The target was a restriction system protein from Bacteroidota containing an Mrr-like N-terminal domain, and the binder was an 89-residue helical miniprotein.

Target sequence: MPEKAPAVIKGGFRKRSLPMSVDYRPMYKIGLVTLILDMVSSGGKSSLNKLHFFVWSLKSAKNREYIKQIIDSNRTEDIVSWGVEPALNKALLLGVAEGLFQLQNGKYALTQRGKQFAGTIQQDKTLFAPEKQFLAAIGKRTVTEKFMSDLTQKISS

Starting binder: SDEEDMEELEELFEELEELMEEIEELFKDDGDNKEEREELMKKAVEVRLKIKKKFPEYAHNVATFIFVQSFEFGLSDVFLETLQKANNQ

Predicted complex (target, then binder):
Amino acid sequence: MPEKAPAVIKGGFRKRSLPMSVDYRPMYKIGLVTLILDMVSSGGKSSLNKLHFFVWSLKSAKNREYIKQIIDSNRTEDIVSWGVEPALNKALLLGVAEGLFQLQNGKYALTQRGKQFAGTIQQDKTLFAPEKQFLAAIGKRTVTEKFMSDLTQKISS
Amino acid sequence: SDEEDMEELEELFEELEELMEEIEELFKDDGDNKEEREELMKKAVEVRLKIKKKFPEYAHNVATFIFVQSFEFGLSDVFLETLQKANNQ
Repeated sequence: MPEKAPAVIKGGFRKRSLPMSVDYRPMYKIGLVTLILDMVSSGGKSSLNKLHFFVWSLKSAKNREYIKQIIDSNRTEDIVSWGVEPALNKALLLGVAEGLFQLQNGKYALTQRGKQFAGTIQQDKTLFAPEKQFLAAIGKRTVTEKFMSDLTQKISS
Repeated sequence: SDEEDMEELEELFEELEELMEEIEELFKDDGDNKEEREELMKKAVEVRLKIKKKFPEYAHNVATFIFVQSFEFGLSDVFLETLQKANNQ
């Protein structure tokens, strides 16, 4: 018997080596921030609030669909909130330490090394594939800093 | 069959995890083993290519896993360089 072996079916238990999870790791979030700055940030710059918005959006297909509906409808009253992710702040510190990001006037931006890093990630179609697909569909002009400001003002009213 | 495919995928995941564990052990060892770590990373990229070819729906999970692990072990430049070379073939 293959042991500890998976029982594949009903009423049995199955041990399976599942697709590997990285969503709690700061280094995964470094990749996400790189892509957000590259793909949905005009001039490669983004406020911290916008980074939290997109990182939260990318946590699940459910979150991506929720945000897509809001953007398509331009209806901010349907927004309750988006989460703050403590691991994002750690990832930002590590990304700055790795020379990928720089903080300038309250906004994060890619360094030259960060832009090269983004380019390498974009060359491989499998790296961050569902995340890249979502970000590409949004584009750089949809979720502006003004959009984030308006959205935040409406939630806090 | 679907069962045979899932068993093959699980074996590829196990092979990949063993490779990454071996790289981790070499990284913790203070010896001069950079060439050995790089060779193991190339093998990890090869396992990822097998998964991409036969199980494309899992390819992004694997590539992203290796990417994250390569940061932890100071091999991100090696991973990205190896991946870029493999994509040219």

The site brought together two parts of the target. One ran from R16 to Y28, a loop leading into a helix, with exposed hydrophobic residues and the positively charged R25. The other ran from F117 to P130, where two helices flank a loop carrying D124, T126, L127 and F128. The binder laid its third helix across both, with the other helices touching the edges.

All structures and binding outcomes here came from computer prediction, not from measurement. Each round changed the template, meaning the best binder so far.

The first round tried H60Y, and predicted binding was essentially unchanged. The histidine had rested against target T126, A129 and P130. The tyrosine lay against F128, P130 and E131 and hydrogen-bonded to E131, but the binder shifted, and its T64 lost a hydrogen bond to the target's F128 backbone. Gains and losses may have cancelled, and the template stayed.

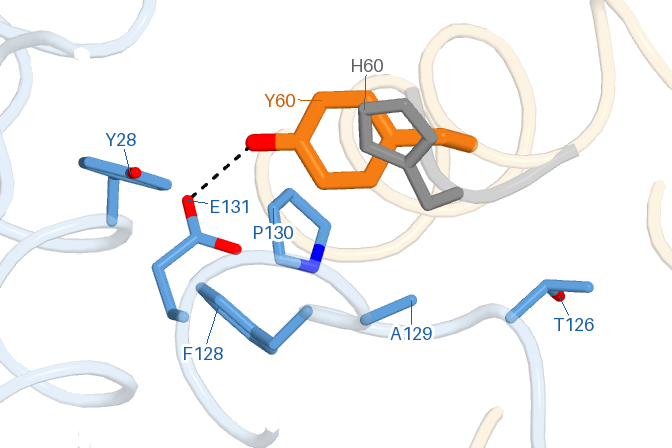
H60Y near target T126, F128, P130 and E131, with the old side chain in gray, the new one in orange and target residues in blue. Dashes in these pictures mark polar contacts in a single prediction; the text follows the consensus of the predictions, so the two can differ.

At the same position, H60S was predicted to strengthen binding. Where histidine had simply leaned on the target, serine hydrogen-bonded to the backbone of T126 and A129. A short side chain with a hydroxyl probably fitted close to the loop's exposed backbone. S60 entered the template.

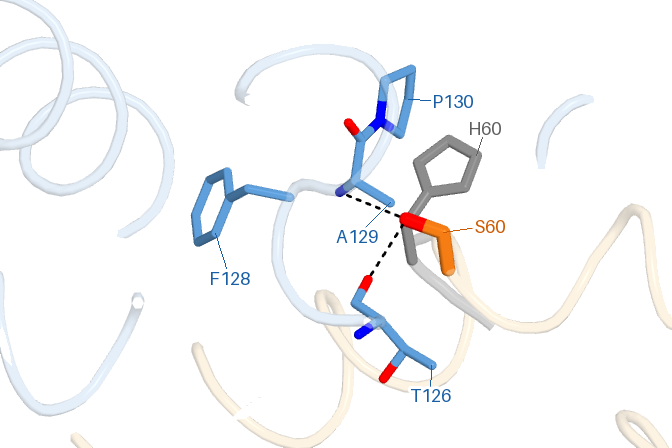
H60S beside target T126, F128, A129 and P130.

With M6F+F67M, predicted affinity was lower. On the first helix, F6 found target V8 and F13, where methionine had only grazed K10. On the third, F67 had sat among target F117, T120, I121 and L127, whereas M67 reached only F117 and F128, and the binder moved. Losing the ring was a plausible cause, though the changes were not separated. Neither was kept.

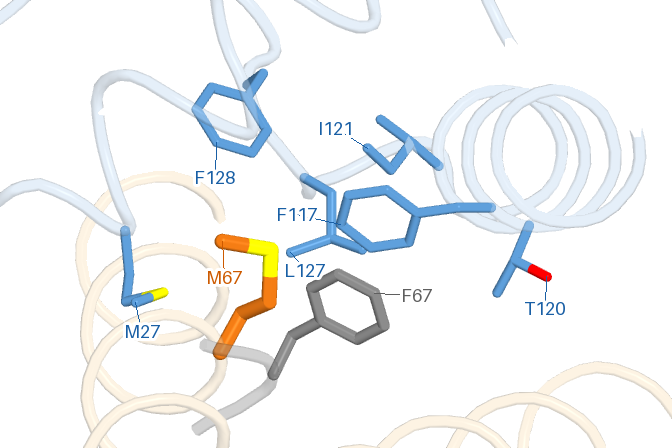
F67M among target F117, T120, I121, L127 and F128.

E10M+L80F was predicted to stabilize the complex. M10 lay along target R16, which the glutamate had hardly touched in this template. On the fourth helix, F80 kept leucine's contact with target T120 and extended to L127. Either could have helped by burying more nonpolar surface, and both were carried forward.

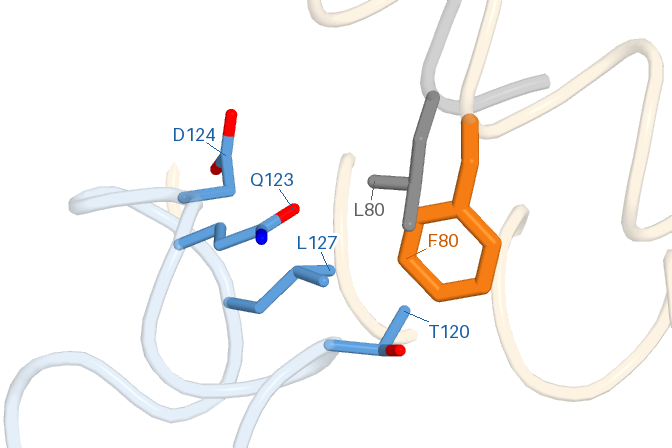
L80F near target T120, Q123, D124 and L127.

Next came the reversal S60H, which reduced predicted binding. Histidine again rested on target T126, A129 and P130, and serine's hydrogen bonds to the backbone disappeared. This supported the idea that those bonds were worth more than the ring's packing, and S60 stayed.

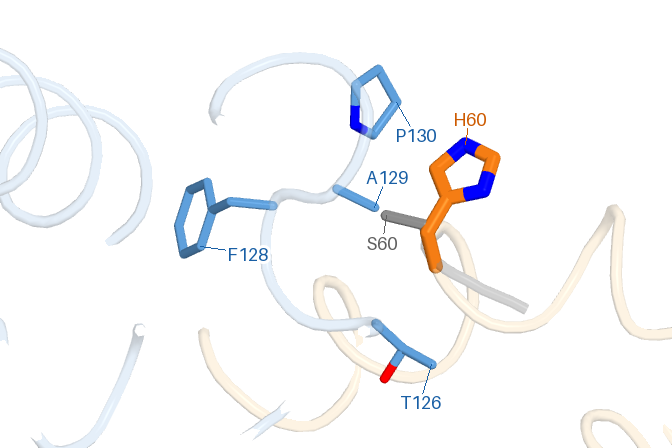
S60H beside target T126, F128, A129 and P130.

F71Y left predicted affinity about where it was. Both rings touched target M27 and F117, and the added hydroxyl found no hydrogen-bonding partner on the target. The template kept its phenylalanine.

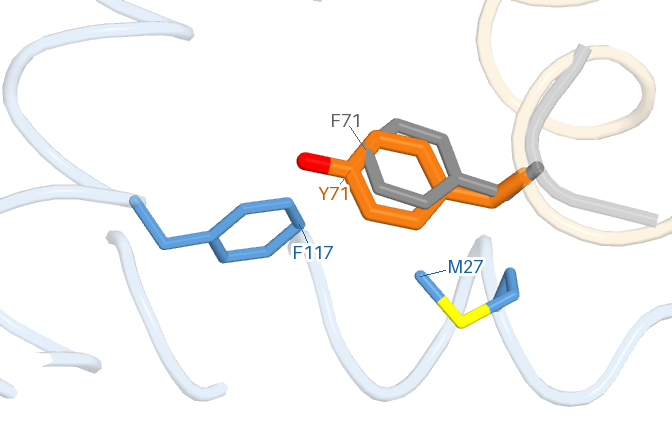
F71Y next to target M27 and F117.

For F65W, predicted binding was improved. Tryptophan lay on target M20 and V22, just as phenylalanine had, so the contacts alone did not explain the gain. Its broader ring may have covered this hydrophobic stretch of loop more fully. W65 joined the template.

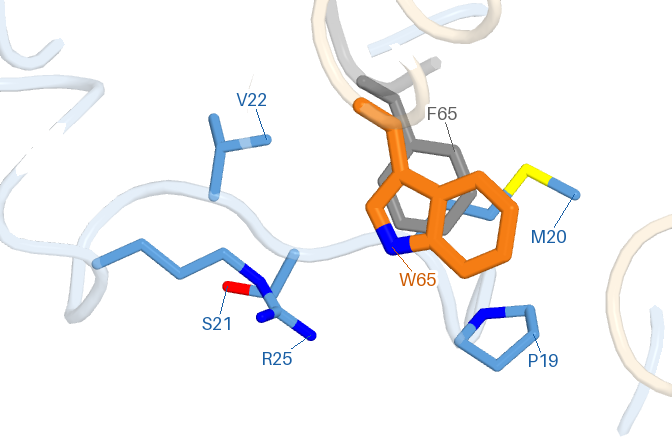
F65W against the target loop, including P19, M20, V22 and R25.

R48N+Q69Y was predicted to weaken binding. From the second helix, R48 had formed a salt bridge with target D124 and a hydrogen bond to T126, and the shorter, neutral asparagine held neither. Y69 preserved glutamine's contact with target R25 and added a hydrogen bond to it. The arginine's loss looked the likelier cost, but it was not tested alone. The pair was dropped.

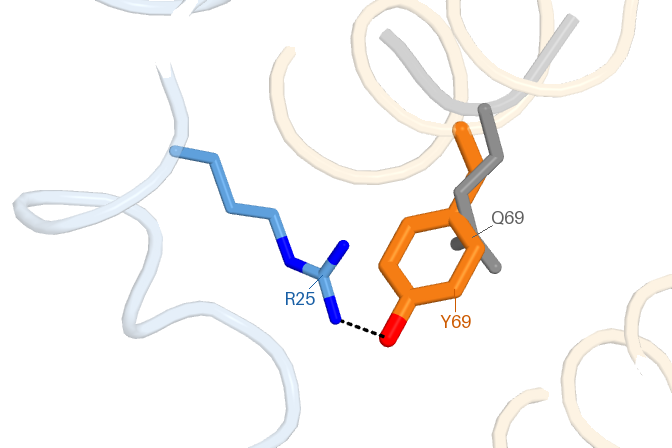
Q69Y beside target R25.

Predicted affinity was lower with F67Y+E72Q. Y67 hydrogen-bonded to the backbone of target M27 and still touched F117, L127 and F128, but left I121. At binder position 72, the salt bridge to target R25 became a hydrogen bond from a neutral side chain. The binder also shifted and lost contact with target L18. Either a hydroxyl in a greasy pocket or the missing charge could have been responsible, and the template stood.

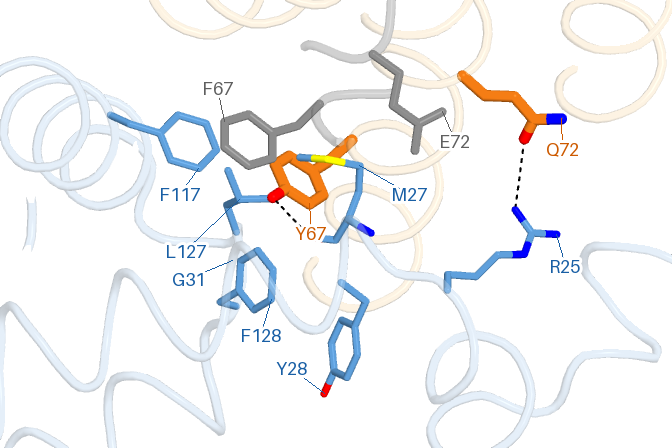
F67Y+E72Q among target R25, M27, F117, L127 and F128.

F79V made little difference to predicted binding. The phenylalanine had only brushed target L127, and valine made no lasting contact. Nearby, binder K52 replaced R48 in hydrogen-bonding to target T126, while L83 and N87 let go of target D124. Position 79 appeared to contribute little, and the change was not adopted.

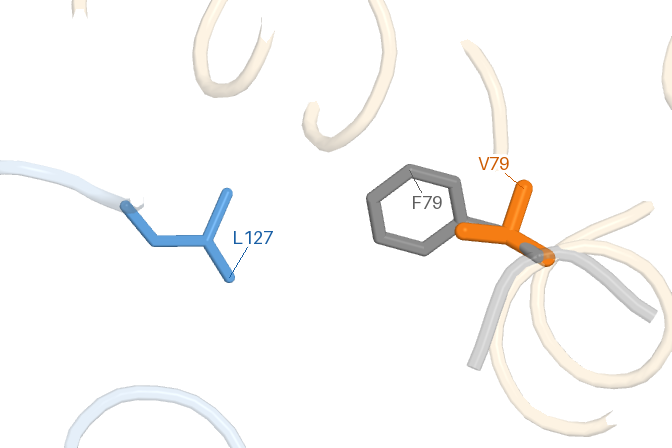
F79V near target L127.

V62A+F67L was predicted to destabilize the complex. Alanine gave up only a faint contact with target M20. Leucine, however, touched just L127, where phenylalanine had spanned target F117, I121, L127 and F128. An underfilled pocket was the natural reading, although this too was a paired change. Both were discarded.

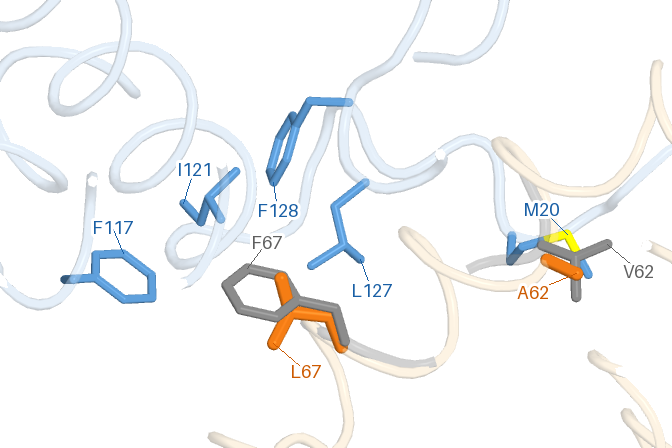
V62A+F67L with target M20, F117, I121, L127 and F128.

With E7L+E72I, predicted binding was sharply reduced. Binder position 7 had no stable contact with the target before or after. Isoleucine could not replace the salt bridge from E72 to target R25, and the binder settled differently, with I72 against target E98 and its backbone hydrogen-bonded to R113. Contacts with target L18 and M20 were lost along the way. The template was retained.

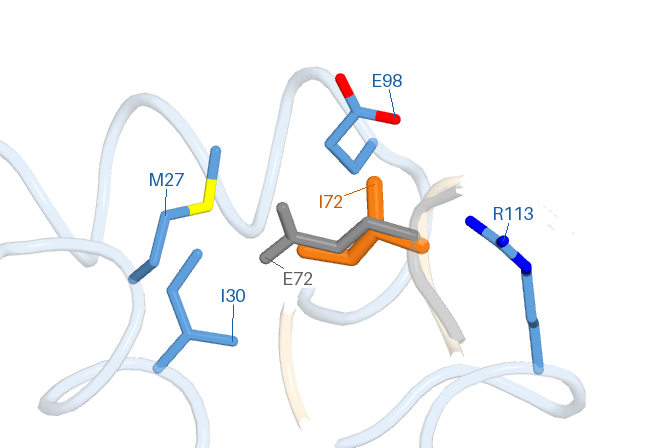
E72I near target M27, I30, E98 and R113, with the old binder laid onto the new pose.

E72K, made alone, was predicted to weaken binding greatly. The salt bridge to target R25 vanished, lysine found no steady partner, and the displaced binder again lost contacts with target L18 and M20. A positive charge would be expected to repel R25, but since the neutral replacements had also appeared in poorer designs, losing the negative charge probably mattered as well. E72 remained.

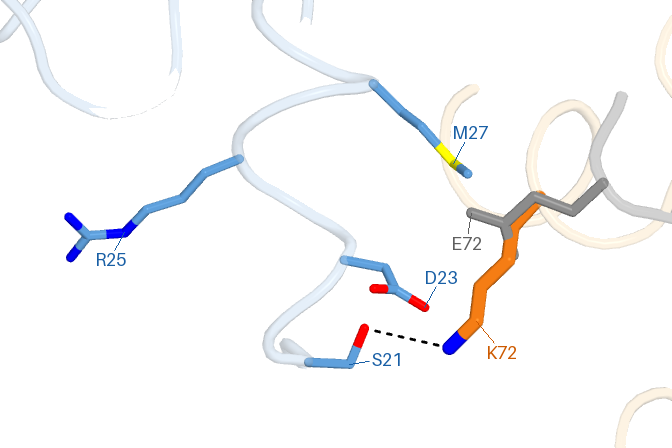
E72K near target S21, D23, R25 and M27.

Predicted affinity was far lower for T64L. Threonine had nestled against target Y28 and F128 while hydrogen-bonding to the F128 backbone. With leucine, the prediction gave no reliable placement of the binder, so there were no new contacts to interpret. A larger side chain without a hydroxyl presumably suited neither the space nor the backbone. T64 was kept.

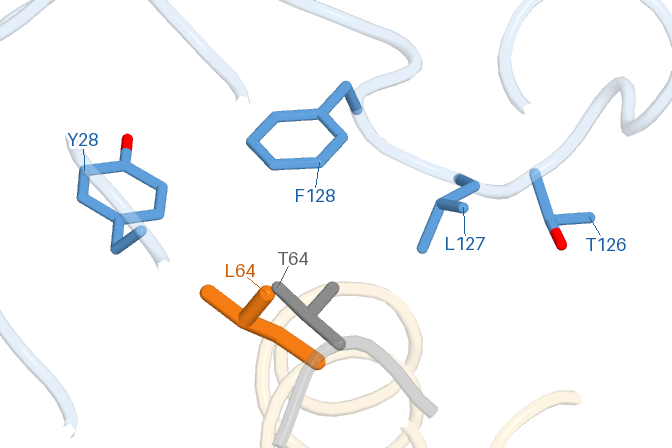
T64L with target Y28, T126, L127 and F128.

E17Q+F71L was predicted to strengthen binding. E17 had skimmed target P19 and M20, and glutamine made no persistent contact. L71 touched target M27 and F117 as the ring had, while neighbouring E72 gained contact with M27 and binder N87 lost its hydrogen bond to target D124. The smaller leucine may have let the helix sit more snugly, but the contacts did not settle which change helped. Both were kept.

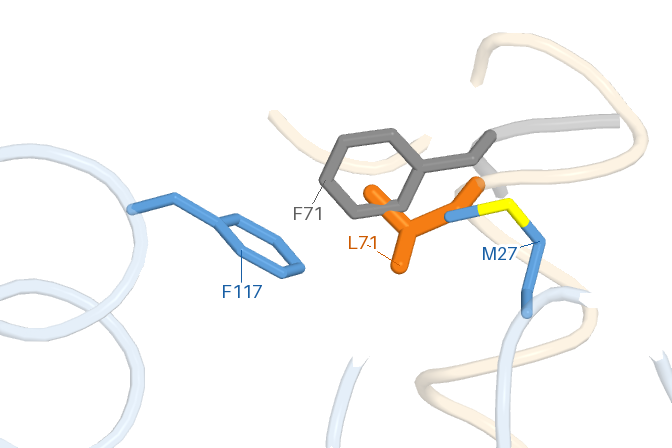
F71L next to target M27 and F117.

That made the best design the starting binder with E10M+E17Q+H60S+F65W+F71L+L80F. Its predicted binding was greatly improved over the start, and its interface was modelled with confidence.

Final binder: SDEEDMEELMELFEELQELMEEIEELFKDDGDNKEEREELMKKAVEVRLKIKKKFPEYASNVATWIFVQSLEFGLSDVFFETLQKANNQ

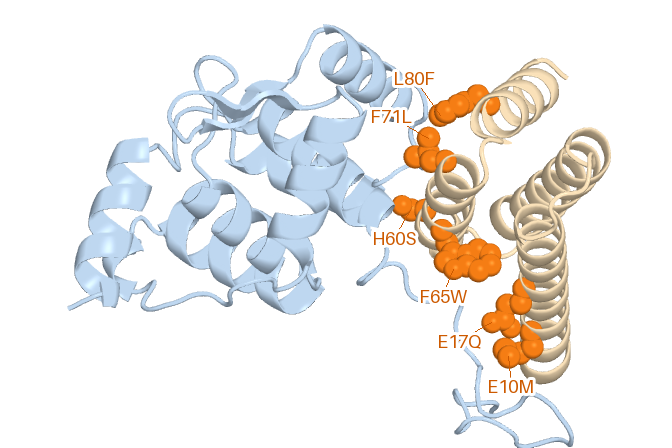
The final complex, with the target in pale blue, the binder in pale orange and side chains that differ from the start as orange spheres.

The predictions favored an interface carried by the binder's third helix and anchored by polar side chains: serine at 60 and threonine at 64 to hydrogen-bond with the target backbone at T126, F128 and A129, and glutamate at 72 to pair with target R25. Among the hydrophobic positions, they favored tryptophan at 65 over target M20 and V22, and phenylalanine at 67 against F117, I121, L127 and F128. Evidence for F67 came only from paired changes, as did support for binder L71 near target M27, F80 over T120 and L127, and R48 near D124 and T126. Binder position 79 tolerated a smaller residue. The predictions argued against a ring in place of S60, leucine at 64, and reversing or, probably, removing the charge at 72.